The surface this nanobody covers lies mostly on helices of a response regulatory domain-containing protein from Nitrospirota. It mixes methionine, isoleucine, leucine and valine side chains with glutamates and an arginine.

Target sequence: MAEKILVVDDELLILSVIEKALSKEGYKIIKARNMEEFIISLRQAPFNMLITDVYMDWNTADGIISEVKEVSPSIKVLCMSGSADKSKKYPFIEKPFKISDLRKKVRDILDELS

Starting nanobody: EVQLQASGGGFVQPGGSLRLSCAASGSSFSSYIMGWFRQAPGKEREFVSAIGKSPPYKSYYADSVKGRFTISRDNSKNTVYLQMNSLRAEDTATYYCAPAATYARAGDDSYWGQGTQVTVSS

Here is the predicted structure of the unmutated complex.
Amino acid sequence: MAEKILVVDDELLILSVIEKALSKEGYKIIKARNMEEFIISLRQAPFNMLITDVYMDWNTADGIISEVKEVSPSIKVLCMSGSADKSKKYPFIEKPFKISDLRKKVRDILDELS
Amino acid sequence: EVQLQASGGGFVQPGGSLRLSCAASGSSFSSYIMGWFRQAPGKEREFVSAIGKSPPYKSYYADSVKGRFTISRDNSKNTVYLQMNSLRAEDTATYYCAPAATYARAGDDSYWGQGTQVTVSS
Repeated sequence: MAEKILVVDDELLILSVIEKALSKEGYKIIKARNMEEFIISLRQAPFNMLITDVYMDWNTADGIISEVKEVSPSIKVLCMSGSADKSKKYPFIEKPFKISDLRKKVRDILDELS
Repeated sequence: EVQLQASGGGFVQPGGSLRLSCAASGSSFSSYIMGWFRQAPGKEREFVSAIGKSPPYKSYYADSVKGRFTISRDNSKNTVYLQMNSLRAEDTATYYCAPAATYARAGDDSYWGQGTQVTVSS
């Protein structure tokens, strides 16, 4: 059964890059660009991982994480940050990122025992 | 636990307006992204609108209702509202309010209240 990853970012290009990069590794990728897509995506819970941008016009990373935990309590989290925004609480990857770094970070987090 | 009661439905002609209300009981209303959902006969529940939990309370709408429906909330009254204008026959459905995450259970009636019926017919 393919590991399912929800990816939340309001930038379409970033979502597309992540989907292509991670789908090649065998993950099932669910994308959400805005609040409507995010709410609809919850129908595909449970998820193994959430990759979320730290800063979005329609919510914060903490808000997204809280909502996803309602449907996937054991979710693993990877935050994506720009130069000014850094997660204090969760693993993060800084934008712009290399595909190889994204793939390694995702695999490392998914392989961690809770 | 949040218990939700939607009201304000009714019969209206095309082009008409209705205002739905959803009163919540329980202590955590202000901590939820709230949504309106609807179910037409023979269909699954679908997303209509959602409103954020923190000021300025950003609002989001399904494409089919944009420009016609307006969601709002009043946390002091534990209430969410849906103003529906320019109603169409296609808007006929039972309307439900719920925390947005409840949509993960859109096919499981046990997670939803009774809703309020909106019927748009000439």

Every structure and binding effect here is a computer prediction, plausible but untested by experiment. Residues are numbered sequentially along each chain, without an antibody numbering scheme. Each mutant is built from and compared with the working design, the best one so far.

## Mutant 1

Q: What does I33S/A50S/A100M do, with a substitution in each of the binder's CDR loops?

A: It is predicted to be strongly deleterious. Originally, binder I33 rests against target M35 and E67, binder A50 against target M35, and binder A100 against target I39. The mutant has no reliable binding pose. The serines may weaken a hydrophobic contact, or methionine may fit poorly. The starting design stays.

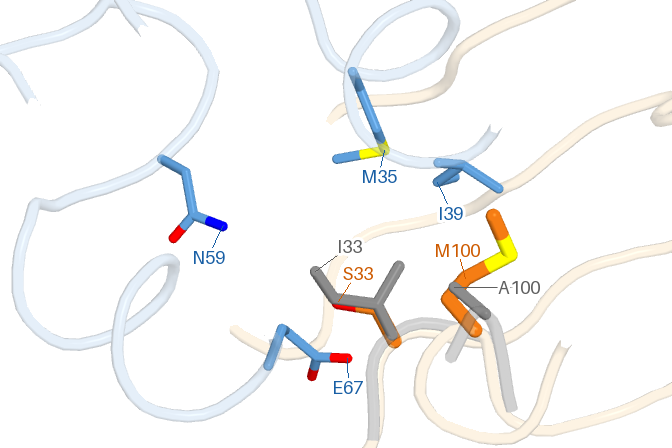
I33S and A100M laid onto the earlier pose, with old side chains gray, new ones orange, and target M35, I39, N59 and E67 blue. Each close-up shows one of several predicted models, with close polar atoms joined by dashes; the description keeps to bonds found in a majority of the models.

## Mutant 2

Q: How does G107F, in CDR3, fare?

A: The prediction is deleterious, so it is dropped. Binder G107 only grazes target R43, and with phenylalanine the nanobody cannot be placed with confidence. A bulky ring may crowd this spot or change how the loop bends.

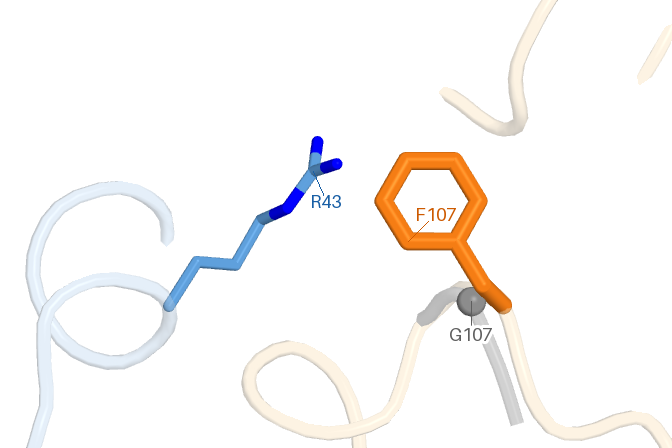
G107F beside target R43.

## Mutant 3

Q: What about Y32N, which trades a CDR1 ring for a small amide?

A: It is predicted to be neutral. Binder Y32 has no consistent partner, and asparagine merely brushes target E67, so little seems lost or gained. The working design keeps tyrosine.

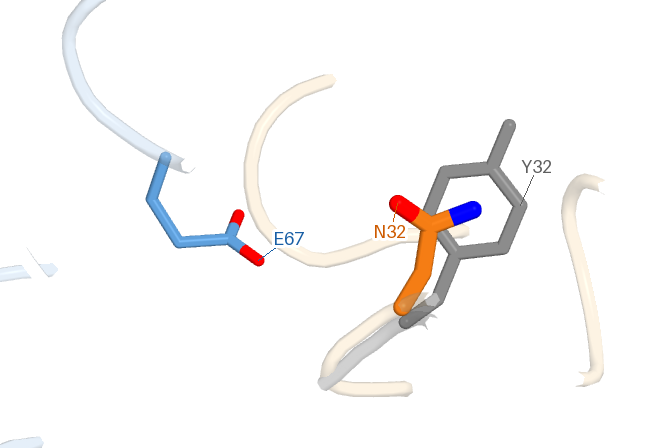
Y32N near target E67.

## Mutant 4

Q: What follows from I33S/Y103F/G107S, across CDR1 and CDR3?

A: A strongly deleterious effect is predicted, and the mutant is set aside. In the working design, binder I33 meets target M35 and E67, while binder Y103 lies across target I39, I40 and R43, with binder G107 nearby. No dependable pose remains. I33S is a suspect because mutant 1 shares it, but it is never tested alone.

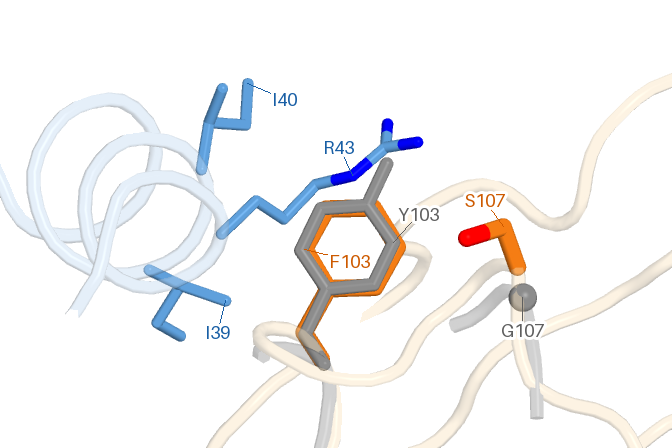
Y103F and G107S with target I39, I40 and R43.

## Mutant 5

Q: How does the binder respond to Y32N/K58Y/A100I?

A: The combination is predicted to be beneficial and becomes the working design. In CDR2, K58 only skims target D57 and W58, whereas tyrosine settles against both and target N59. In CDR3, I100 keeps alanine's contact with target I39 and adds F38 and E67, plausibly filling hydrophobic space. Elsewhere, binder D63 no longer sits near the like-charged target E36, though binder A104 loses target V71. Since Y32N alone is neutral, the gain probably comes from one or both of the other substitutions.

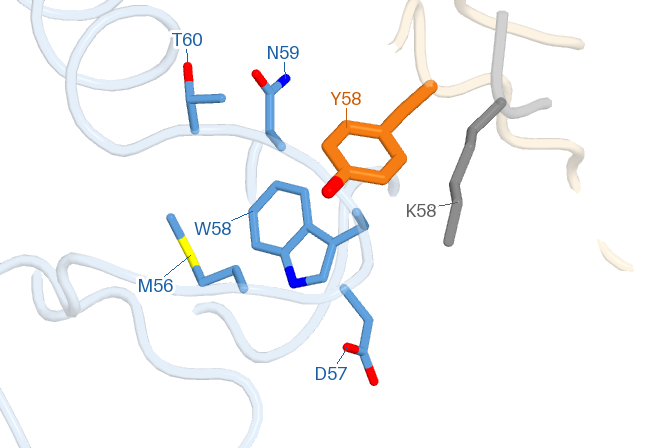
K58Y alongside target M56, D57, W58, N59 and T60.

## Mutant 6

Q: What happens when Y103W enlarges a ring in CDR3?

A: It is predicted to be deleterious and is not kept. Tryptophan touches the same target residues as tyrosine: I39, I40 and R43. Binder Y58 gains a hydrogen bond to the target D57 backbone, but binder F47, Y58 and I100 lose target E36, N59 and F38, respectively. The larger ring may nudge the whole nanobody out of position.

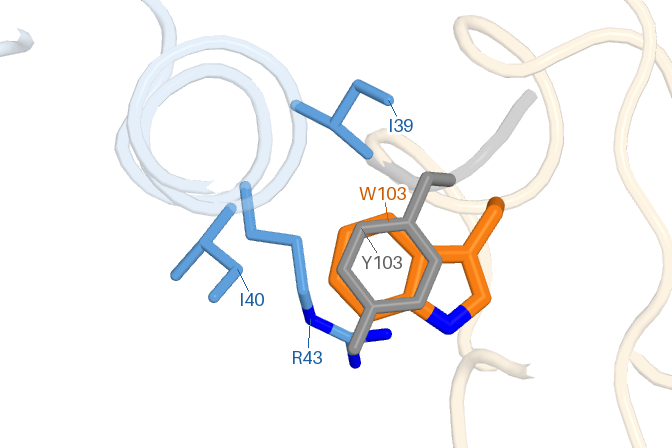
Y103W beside target I39, I40 and R43.

## Mutant 7

Q: Where does I33E/Y58K/I100V lead?

A: This set is predicted to be strongly deleterious and is discarded. It alters binder I33, which contacts target M35, G63 and E67, along with the newly acquired Y58 and I100, and leaves no trustworthy pose. Glutamate could be repelled by target E67, and the shorter valine might not reach target F38, but these effects cannot be separated.

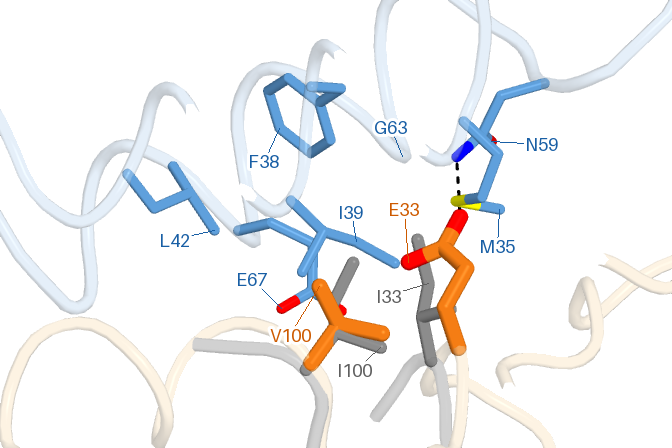
I33E and I100V among target residues including M35, F38, I39 and E67.

## Mutant 8

Q: What does an acid in CDR3 do in Y103E?

A: The predicted effect is neutral, and tyrosine stays. Glutamate gives up target I40, keeps I39 and R43, and forms a salt bridge with that arginine. Other contacts shift too, with binder F37 reaching target I39 and binder Y58 leaving target N59. The charge pair may compensate for the lost ring.

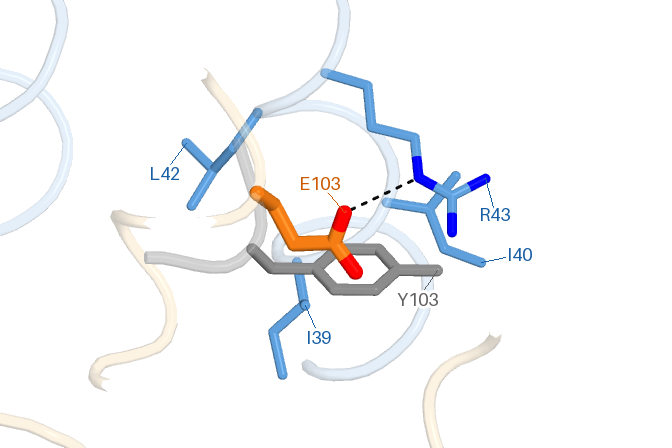
Y103E with target I39, I40, L42 and R43.

## Mutant 9

Q: How does I33K/Y58H/A104E compare with the working design?

A: It comes out as strongly deleterious in the prediction and is dropped. Beforehand, binder I33 sits against target M35, G63 and E67, binder Y58 against target D57 through N59, and binder A104 against target L42. The mutant's placement is uncertain. Lysine may suit the partly hydrophobic site of binder position 33 no better than glutamate, although either accompanying substitution could contribute.

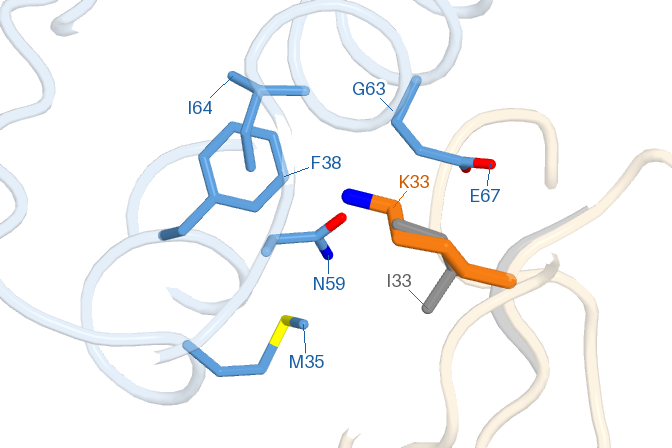
I33K overlaid on the earlier pose, near target M35, F38, G63 and E67.

## Mutant 10

Q: What comes of adding charges to CDR1 and CDR3 with N32R/A104E/G107D?

A: The result is predicted to be strongly beneficial, and all three substitutions carry forward. Where binder N32 only brushes target E67, arginine forms salt bridges with E67 and E70. Binder D107 turns glycine's faint contact with target R43 into a salt bridge. Binder E104 retains target L42 and extends to A45 and V71, while the unchanged binder K53 pairs with target D62. Complementary charges around the hydrophobic patch are a likely explanation, though no single substitution can take the credit.

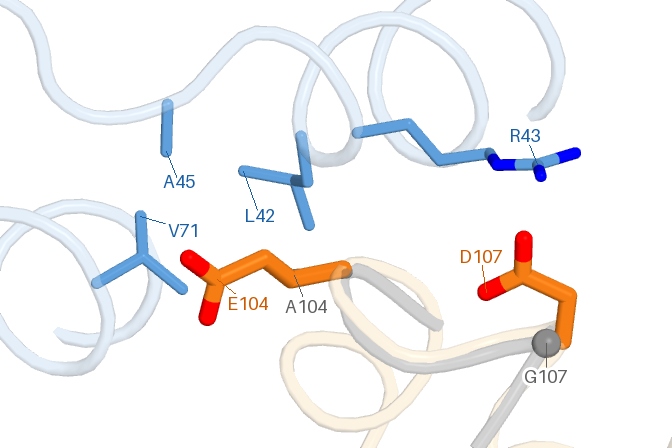
A104E and G107D with target L42, R43, A45 and V71.

## Mutant 11

Q: What is the effect of G52H/I100Y/E104W, which puts rings into CDR2 and CDR3?

A: Strongly deleterious is the prediction, so the working design stands. There, binder G52 lies just within reach of target N59, binder I100 fits against target F38, I39 and E67, and binder E104 meets target L42, A45 and V71. No convincing pose emerges with the rings, perhaps because at least one is too large for its site.

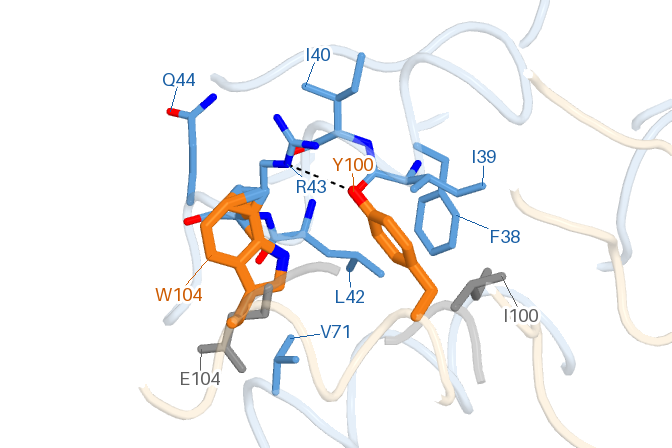
E104W and I100Y amid target residues including F38, I39, L42 and V71.

## Mutant 12

Q: What does shrinking a CDR2 side chain with Y58T do?

A: It is predicted to be beneficial and joins the working design. Tyrosine leans on target D57, W58 and N59, whereas threonine hardly reaches D57 and T60. The gains appear elsewhere: the backbone of binder P55 hydrogen-bonds to target N59, binder Y60 hydrogen-bonds to target T60, and binder A101 presses against target E67. Losses include the salt bridge from binder R32 to target E70. Threonine's own contacts do not explain the result, but a compact side chain may let its neighbours settle more favorably.

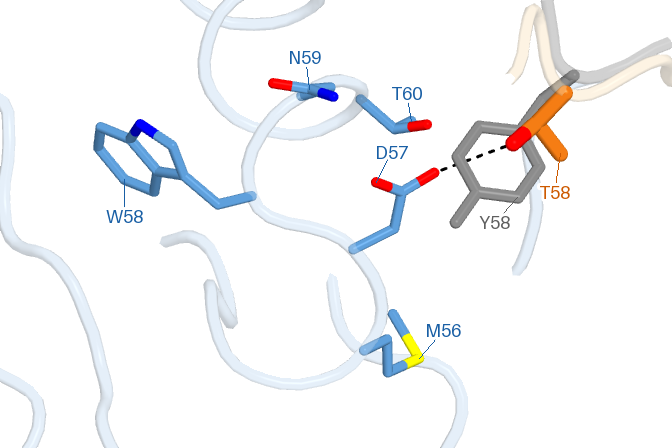
Y58T beside the target stretch from M56 to T60.

## Mutant 13

Q: How does CDR3 take to A101L/E104D/D107Q?

A: The trio is predicted to be strongly deleterious and is not adopted. In the working design, binder A101 nestles against target E67 and E70, binder E104 touches target L42 and V71, and binder D107 pairs with target R43. The mutant cannot be docked reliably. Leucine may crowd the helix, aspartate has less reach than glutamate, and glutamine lacks the charge for a salt bridge.

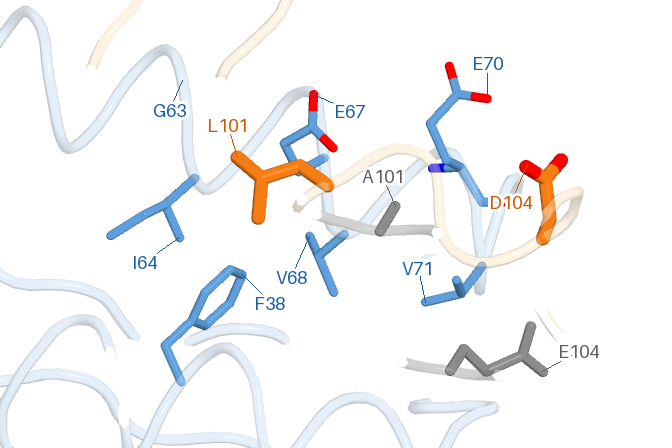
A101L and E104D superimposed on the earlier pose, with target residues including E67, E70 and V71.

## Mutant 14

Q: What happens with I33Y/A101I/D107A?

A: The predicted effect is strongly deleterious, and nothing carries forward. Binder Y33 contacts target M35, N59 and E67 and hydrogen-bonds to N59, while binder I101 meets target L42, E70 and V71. However, both positions lose their backbone hydrogen bonds to target E67. Binder A107 cannot pair with target R43, and binder K53 loses its salt bridge to target D62. The new packing apparently fails to repay the lost polar interactions.

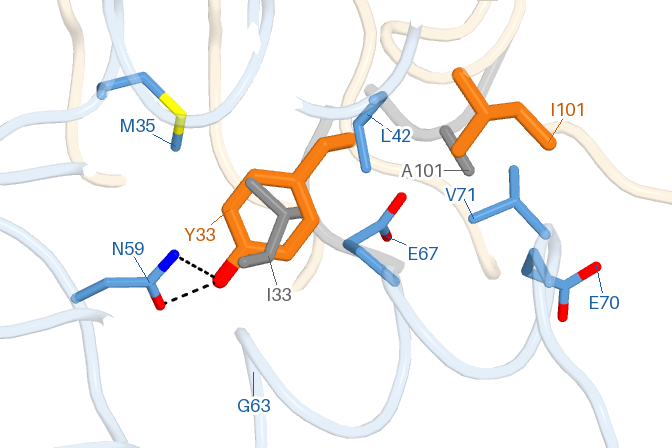
I33Y and A101I with target residues including M35, L42, N59 and E67.

## Mutant 15

Q: What about K53R/I100R/A101G, in CDR2 and CDR3?

A: This mutant is predicted to be strongly deleterious and is rejected. It changes binder K53, the partner of target D62, together with binder I100 and A101, which both touch target E67. No credible pose results. Arginine at position 100 would put a charge against hydrophobic target F38 and I39, and glycine may loosen the loop, though neither cause is isolated.

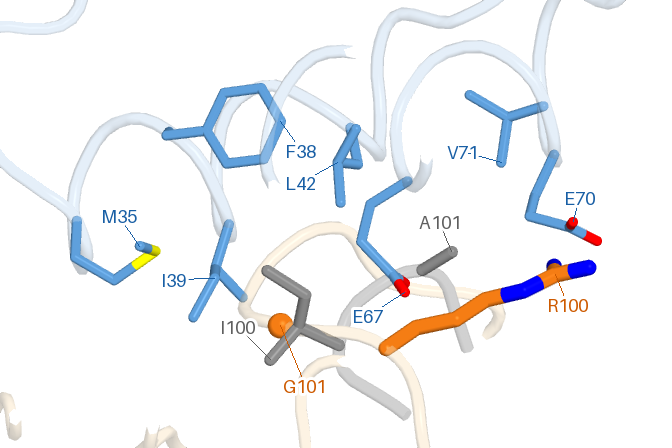
I100R and A101G placed on the earlier pose, near target F38, I39, E67 and E70.

## Mutant 16

Q: What does R32Y/T58K/E104A do by restoring three starting residues?

A: The reversion is predicted to be deleterious and is not kept. Binder Y32 loses arginine's salt bridge to target E67. Binder K58 gains a hydrogen bond to the target D57 backbone, and binder A104 touches target L42 and V71 just as glutamate does. Elsewhere, binder E44 pairs with target R43, but binder K53 loses target D62 and binder D63 again approaches target E36. Poorer charge matching overall may be responsible.

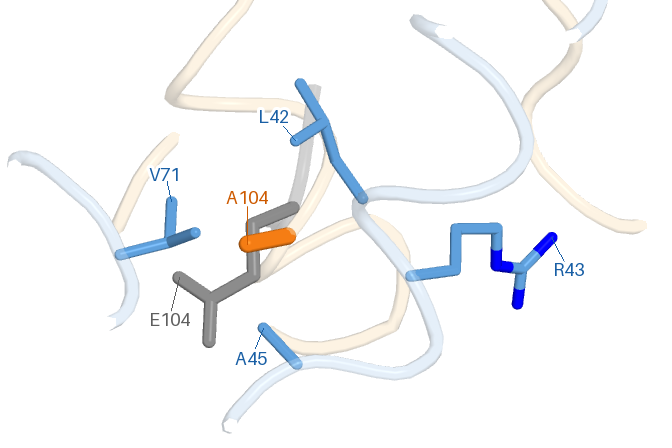
E104A with target L42, R43, A45 and V71.

## The resulting design

The best design overall is mutant 12, which carries Y32R/K58T/A100I/A104E/G107D relative to the start. Together these substitutions are predicted to be strongly beneficial, and the interface is modelled with confidence.

Final nanobody: EVQLQASGGGFVQPGGSLRLSCAASGSSFSSRIMGWFRQAPGKEREFVSAIGKSPPYTSYYADSVKGRFTISRDNSKNTVYLQMNSLRAEDTATYYCAPIATYERADDDSYWGQGTQVTVSS

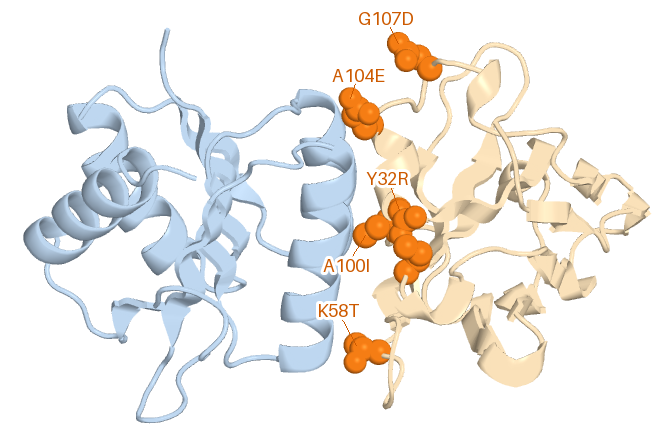
The whole final complex, with the target pale blue, the binder pale orange, and side chains that differ from the start as orange spheres.

## What this target wants

The predictions favor a hydrophobic centre of moderately sized side chains. Binder I100 covers target F38 and I39, supported by framework F37 and F47 on target I39 and framework Y60 on target M35. Binder I33 and A101 hold target E67 through packing and backbone hydrogen bonds. Every mutant replacing either is predicted to be strongly deleterious, although each carries other substitutions too.

Around that centre, the models favor opposite charges: binder R32 facing target E67, binder K53 facing target D62, and binder D107 facing target R43. Binder E104 lies against target L42 and V71, but its individual value is untested. At binder position 58, compact threonine is preferred to tyrosine despite touching less of the target, and position 103 accepts tyrosine or glutamate.

The predictions argue most directly against tryptophan at binder position 103 and phenylalanine at 107. With less certainty, because the evidence comes from combined substitutions, they also discourage polar or charged residues at 33, large or charged ones at 100, and added bulk at 101.